Minibinder variants against a DUF1844 domain-containing protein

The binder covers a largely hydrophobic face of its target, a DUF1844 domain-containing protein. Helices form the middle of this surface, mixing aromatic and aliphatic side chains with some polar ones. The target's N-terminal tail lies along one side, and a proline-containing loop along the other. All structures and binding outcomes here are computed predictions, and none has been measured in an experiment.

The target sequence is: MALGDETGDVHAPPATLDFLIHTLFTQALMALGRIPNPITQQKMHNLPTAKHFIDTLAMLEQKTAGNRTADESRMLEEIQHQLRLMFMDEQAAGRASAVPTP

The starting design, a helical minibinder of 94 residues, is: SASKAEKKAAKALALELMISAIAVLAYAKEAKDDAFFDRALKQYRKMAKGFSKKTAKLILKHLDLMEKLRDTAESAEEMMKKGGKEMKKILKKL

Modelled complex:
Amino acid sequence: MALGDETGDVHAPPATLDFLIHTLFTQALMALGRIPNPITQQKMHNLPTAKHFIDTLAMLEQKTAGNRTADESRMLEEIQHQLRLMFMDEQAAGRASAVPTP
Amino acid sequence: SASKAEKKAAKALALELMISAIAVLAYAKEAKDDAFFDRALKQYRKMAKGFSKKTAKLILKHLDLMEKLRDTAESAEEMMKKGGKEMKKILKKL
Repeated sequence: MALGDETGDVHAPPATLDFLIHTLFTQALMALGRIPNPITQQKMHNLPTAKHFIDTLAMLEQKTAGNRTADESRMLEEIQHQLRLMFMDEQAAGRASAVPTP
Repeated sequence: SASKAEKKAAKALALELMISAIAVLAYAKEAKDDAFFDRALKQYRKMAKGFSKKTAKLILKHLDLMEKLRDTAESAEEMMKKGGKEMKKILKKL
């Protein structure tokens, strides 16, 4: 970005696939309880919500086939693999909607 | 000049980007996956540059902190706490 180019106003950034991918990944991580919401500082363990975002990433991958950069494709593949493993771990642990015990 | 609604939308999207960066980079640190950390960080910096000049500068400063915290924070939890604190400061400036 060139310095001194004063466009002036706060405005929304352009829509990009990268932004959408990272948004979905973050929502899945939070739903899996791996990362608390940074604003509320509360963890959520909601497997149906996590599944929704994981399924959304898979749908997005199919709908964008042949129309992604190499970096976009790599990130999408990597996060889906990691999320599926995390989902299986949470499913096996039985922590969805569970109240933490001392 | 941007309307009130446009400024609100830009602030919300900047918040979303910083939340995502905190979450994903802290996860990468916990996983000890430096290659993934570097790739995600590169993408976040690219996304930050899509914002207006002032907002991009603040988000990039936040990402520089996150990169530093990979090595200086003792845990992913500490990284998230410090990243979240800086994010809240940035939001007040927006």

Each trial edits the best design so far and is compared with it. An edit is carried forward only when the variant scores above that design.

1. What does V24→I do in the binder's first helix? It scores below the starting design. Valine packs against target F25, and isoleucine keeps that contact while also reaching target H22. The extra methyl group may crowd this spot, so an added contact need not mean a better fit.

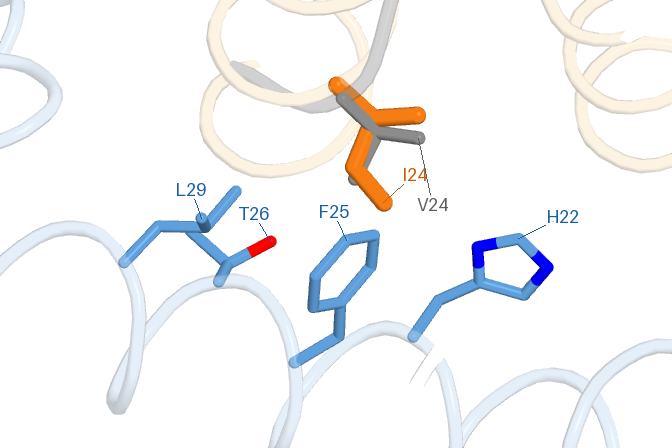
V24→I near target H22, F25, T26 and L29, with the old side chain in gray, the new one in orange and target residues in blue. Here and below, any dashes link polar atoms that lie close in one sampled model; only those that persist from model to model count as bonds in the text.

2. How does the design respond to K53→E, a charge reversal in the third helix? It scores about the same, and lysine stays. The lysine only grazes D5 and E6 in the target's acidic tail, and glutamate finds no lasting partner. The position is probably too loosely engaged for its charge to matter much.

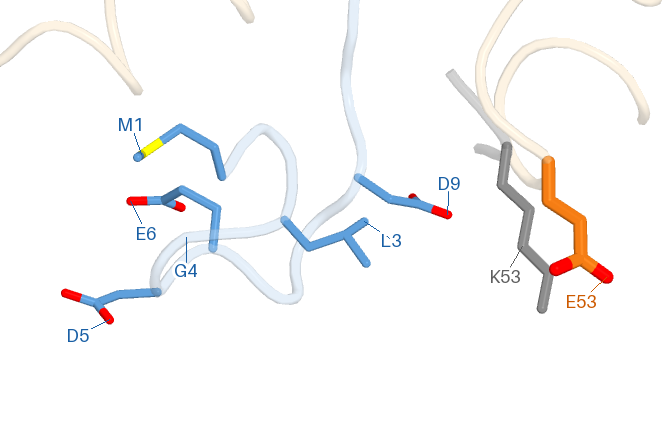
K53→E with the target's tail, including D5, E6 and D9.

3. What follows when F36→Y adds a hydroxyl in the second helix? The variant scores roughly level with the start and is not kept. Phenylalanine lies against target F25, M75, E78 and I79, whereas tyrosine meets E78 and Q82. The binder also shifts, gaining contacts with target R34 and I35 while losing packing on F19 and a hydrogen bond to the H22 backbone. These gains and losses may cancel.

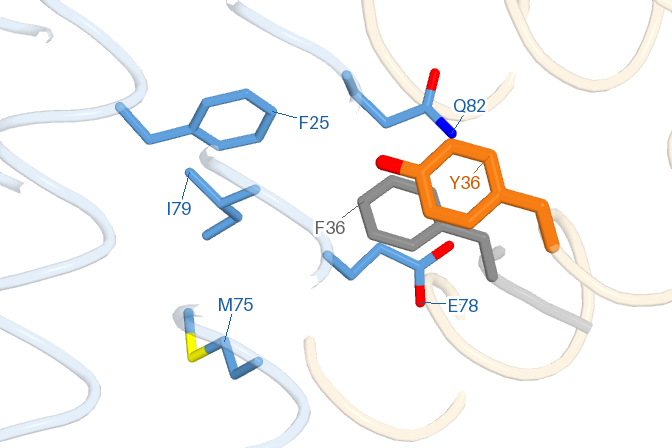
F36→Y among target F25, M75, E78, I79 and Q82.

4. How does an aromatic ring fare with V24→Y? This variant scores below the start. Tyrosine retains valine's contact with target F25 and extends to I79, but binder F36 loses its contact with target M75. Both larger residues tried here do worse, which suggests limited room beside the neighbouring side chains.

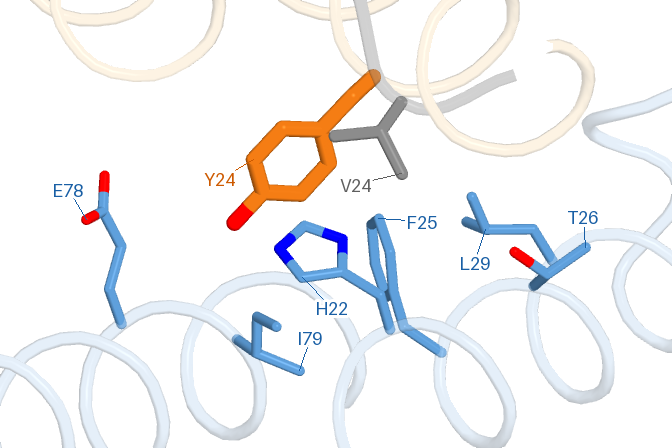
V24→Y with target residues including H22, F25 and I79.

5. Where does S20→Y, in the middle of the first helix, leave the design? It scores below the start. Serine forms hydrogen bonds to target T26 and the backbone of H22. Tyrosine trades these for a hydrogen bond to target T23 and packing against F19, H22, T23 and T26. The broader contact apparently cannot replace a small hydroxyl held close to the target helix.

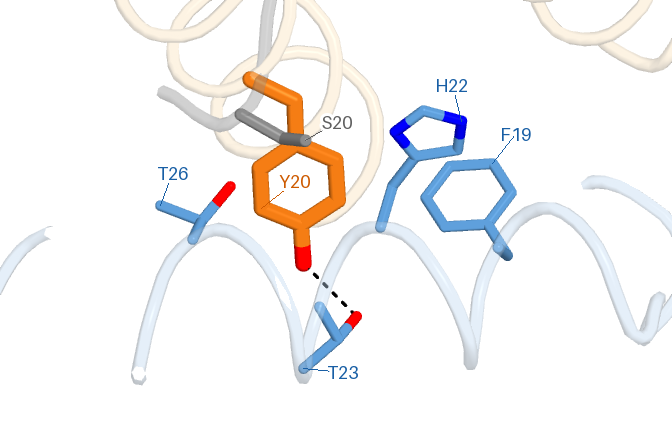
S20→Y beside target F19, H22, T23 and T26.

6. What comes of F51→V in the loop after the second helix? The result scores below the start. Phenylalanine rests on target P13 and F19, spanning the tail and the adjoining helix. The valine variant cannot be placed reliably on the target, so its contacts are unknown. One plausible reading is that valine is too short to span the same patch.

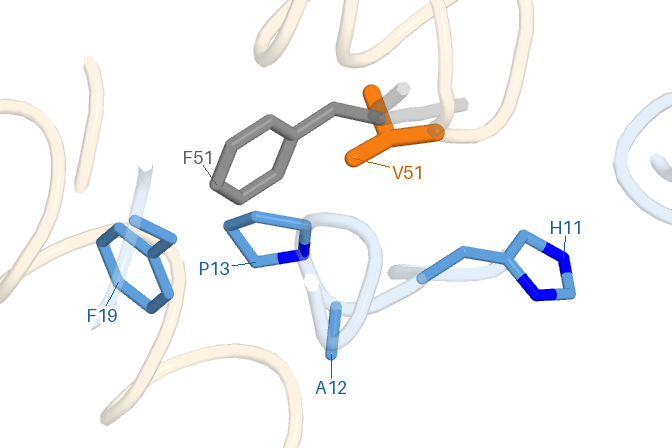
F51→V with target H11, A12, P13 and F19.

7. What is the effect of A23→V in the first helix? It scores far above the start and becomes the best design so far. Alanine touches only target I35, while valine reaches T26, L29, M30, I35 and P38. Its two extra methyl groups seem to fill a mostly hydrophobic hollow between the target's helix and loop. Binder Y27 also gains contact with target I35, although binder L13 parts from target F19.

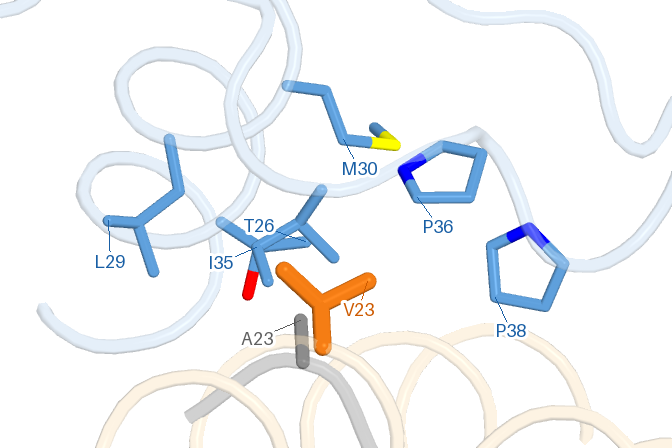
A23→V among target T26, L29, M30, I35, P36 and P38.

8. With V23 carried forward, how does L17→Y in the first helix compare? It scores below the best design so far. Either side chain packs against target F19, but with tyrosine, neighbouring binder E16 loses its own contact with F19 and its hydrogen bond to target T23. The larger ring may disturb its neighbour without finding a new partner.

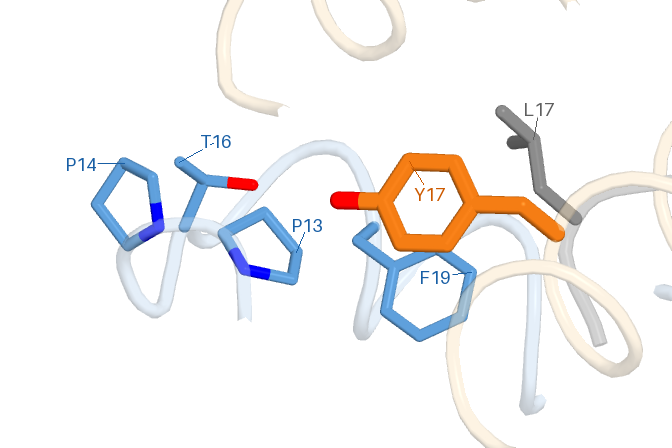
L17→Y near target P13, P14, T16 and F19.

9. What happens with L17→P at the same position? The variant scores far below the best design so far. Proline still touches target F19, yet binder K7 loses target V10, and binder Q43 loses both its hydrogen bond to target H22 and its packing on M75. Proline lacks the backbone NH that a helix uses for hydrogen bonding, so a distorted first helix could explain these distant losses.

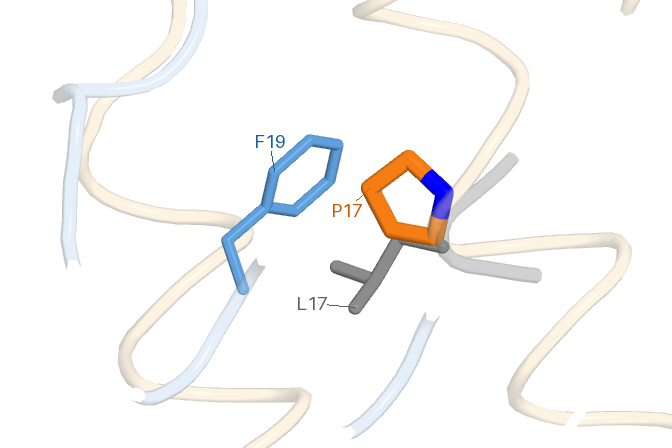
L17→P beside target F19.

10. Does A40→L in the second helix make a difference? The scores are about even, so alanine stays. Alanine only skims target H22 and M75, while leucine settles against M75. Other contacts appear, including binder V24 with target L29, but binder F36 loses target I79. The edit seems to redistribute packing without a net benefit.

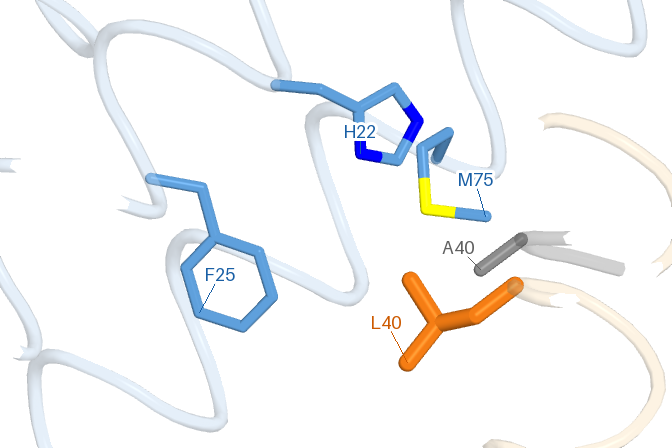
A40→L with target H22, F25 and M75.

11. How does A10→R fare, early in the first helix? It scores below the best design so far, in which alanine makes only glancing contact with target V10, H11 and A12. Arginine packs against H11, and some contacts form elsewhere, but binder K7 loses target V10 and binder Q43 loses target M75. A long side chain may change how the tail lies along the binder.

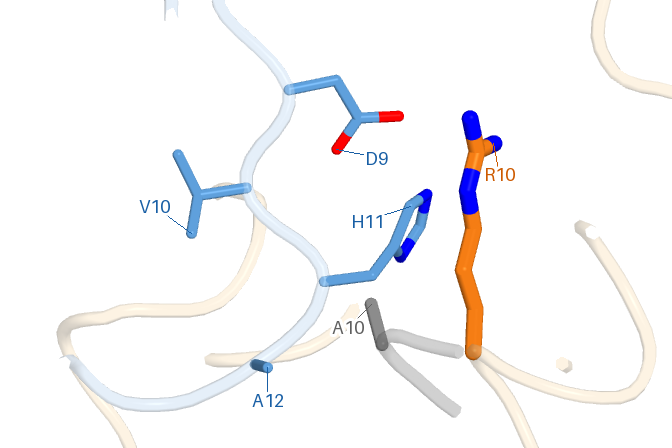
A10→R alongside target D9, V10, H11 and A12.

12. What does L13→H do, one helical turn further along? The design scores below the best so far. Leucine covers target A12 and P13, whereas histidine keeps only A12. The contacts of binder K7 with target V10 and binder Q43 with target M75 also disappear. This nonpolar stretch of the tail probably suits an aliphatic side chain better than a polar ring.

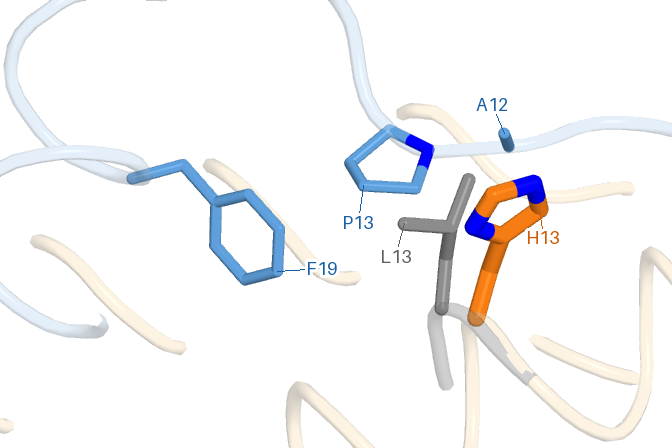
L13→H near target A12, P13 and F19.

13. How does Q43→L in the second helix turn out? It scores far below the best design so far. Glutamine forms a hydrogen bond to target H22 and lies against M75. Leucine keeps M75 and adds target D18, but its side chain cannot form hydrogen bonds. Depriving the histidine of a polar partner is the likely cost, and the added packing does not make up for it.

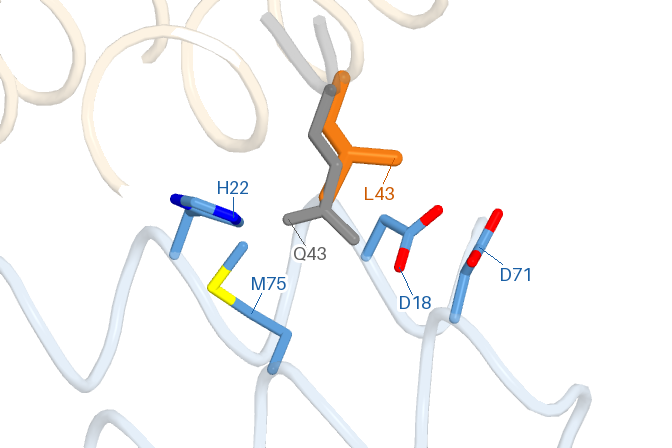
Q43→L among target D18, H22, D71 and M75.

14. What results from A2→S at the binder's N-terminus? It scores on a par with the best design so far and is not carried forward. Alanine touches target V10, while serine touches D9 instead, and binder A10 takes up contact with V10. This end of the chain may be flexible enough to accept either arrangement.

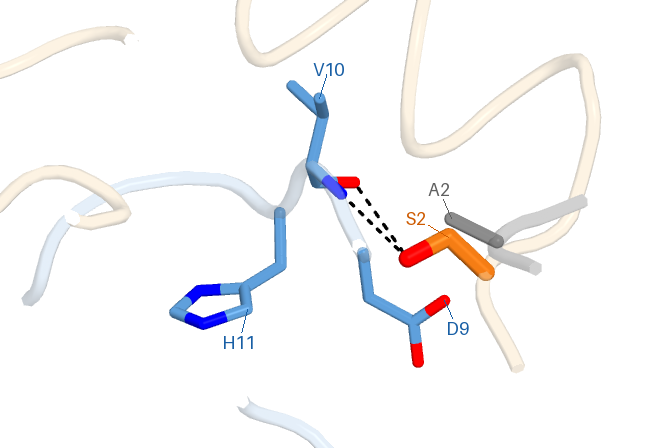
A2→S with target D9, V10 and H11.

15. Where does A10→M, which introduces a long uncharged side chain, place the design? It scores below the best so far. Methionine replaces alanine's light touch on the tail with packing against target H11, and binder S52 gains a hydrogen bond to the backbone of target D9. These contacts do not explain the drop. Since arginine also does worse here, size is a likelier cause than charge.

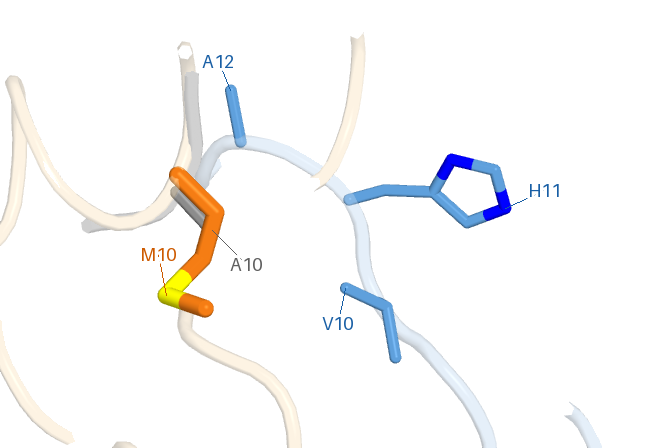
A10→M alongside target V10, H11 and A12.

16. What does M80→V do in the fourth helix? It scores far above the best design so far and is carried forward together with V23. Methionine lies against target I35, P36 and P38. Valine keeps both prolines, and a backbone hydrogen bond forms with target Q41. Elsewhere, binder A26 meets target I35, binder E77 meets target P36, and binder E30 forms a salt bridge with target R34. The shorter side chain may let the whole target loop settle closer.

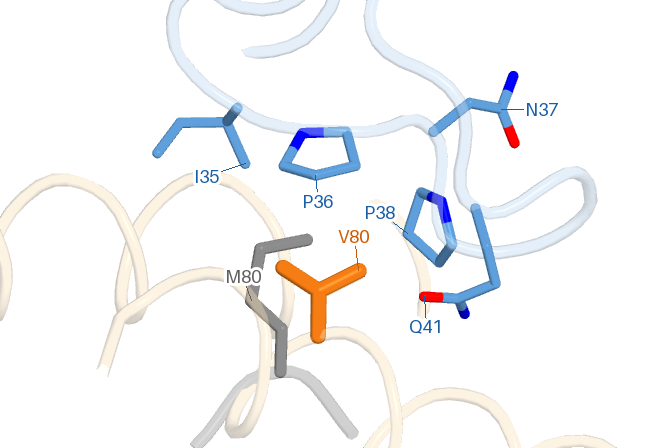
M80→V beside target I35, P36, N37, P38 and Q41.

17. With V23 and V80 in place, how does G50→D at the end of the second helix compare? It scores about the same, and glycine remains. Glycine brushes the target's tail from H11 to P14, while aspartate packs against P14. Binder A2 loses target V10, and binder E77 loses packing on target P36 and K43, so these peripheral contacts appear exchangeable.

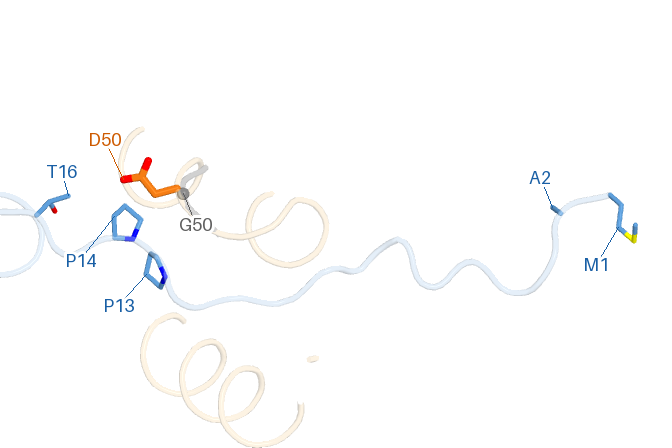
G50→D with target residues including P13, P14 and T16.

18. What happens when Y27→F removes a hydroxyl from the first helix? The two designs score about level, so tyrosine stays. Phenylalanine preserves the ring's packing on target F25, L29, I35, Q82 and M86. The hydrogen bond to Q82 goes, as does the salt bridge between binder E30 and target R34. This suggests that the ring contributes more than either polar link.

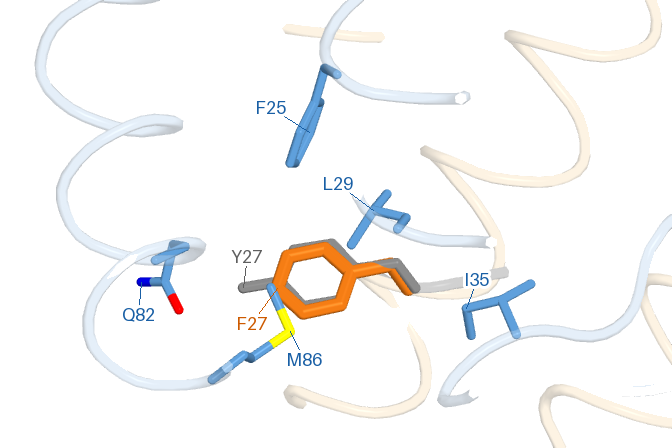
Y27→F among target F25, L29, I35, Q82 and M86.

19. How does the design respond to K88→G in the fourth helix? It scores much like the best design so far, and the edit is not kept. Lysine has only marginal contact with target I39, and glycine has no steady partner. Binder A10 replaces A2 against target V10, and binder E77 loses target P36. The lysine seems to add little to the interface.

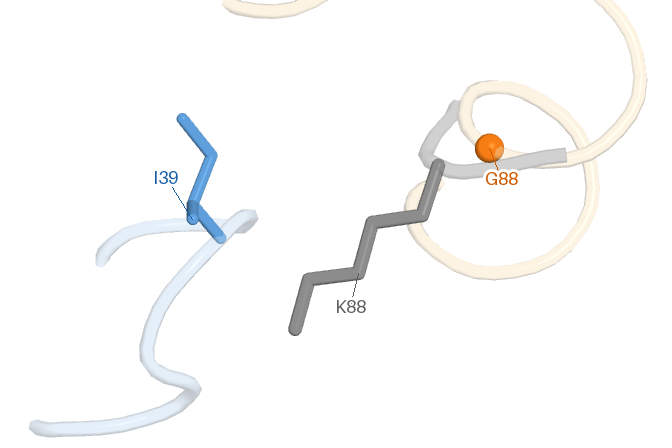
K88→G near target I39.

The best design overall carries A23→V + M80→V. It scores far above the start, and its interface is predicted with confidence. Its sequence is: SASKAEKKAAKALALELMISAIVVLAYAKEAKDDAFFDRALKQYRKMAKGFSKKTAKLILKHLDLMEKLRDTAESAEEMVKKGGKEMKKILKKL

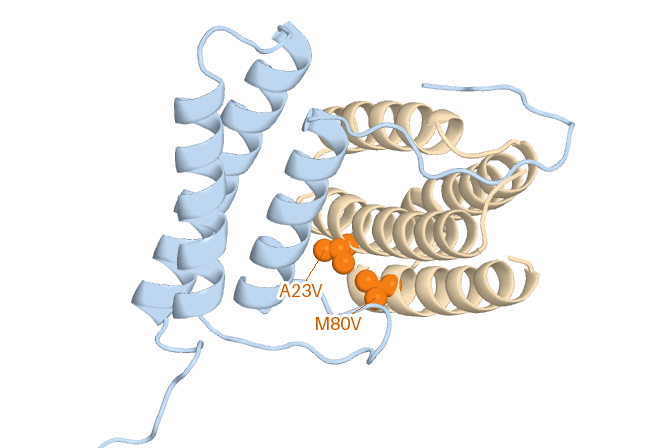
The final complex, with the target in pale blue, the binder in pale orange and the changed side chains, V23 and V80, as orange spheres.

Against this target, the predictions favor a close hydrophobic fit around the loop containing target I35, P36 and P38. Valine suits both binder position 23, between that loop and the adjoining helix, and position 80, against the prolines. One replaces a smaller residue and the other a larger one, so matching the available space seems to count for more than bulk. Nearby, aromatic rings at binder positions 27 and 36 cover the target's helical face, with phenylalanine and tyrosine scoring alike at each.

Around target H22, the predictions favor hydrogen-bonding partners: a small serine at binder position 20 and glutamine at 43. Binder Y44 also bonds to this histidine, though no trial tests it. Toward target A12, P13 and F19, they favor leucines at binder positions 13 and 17 and phenylalanine at 51.

The changes to avoid, by these predictions, are long side chains at binder position 10, extra bulk at 17, 20 or 24, a polar ring at 13 and a short side chain at 51. The costliest are proline within the first helix and a nonpolar replacement for binder Q43. The edits tried at binder positions 2, 40, 50, 53 and 88 make little difference to predicted binding.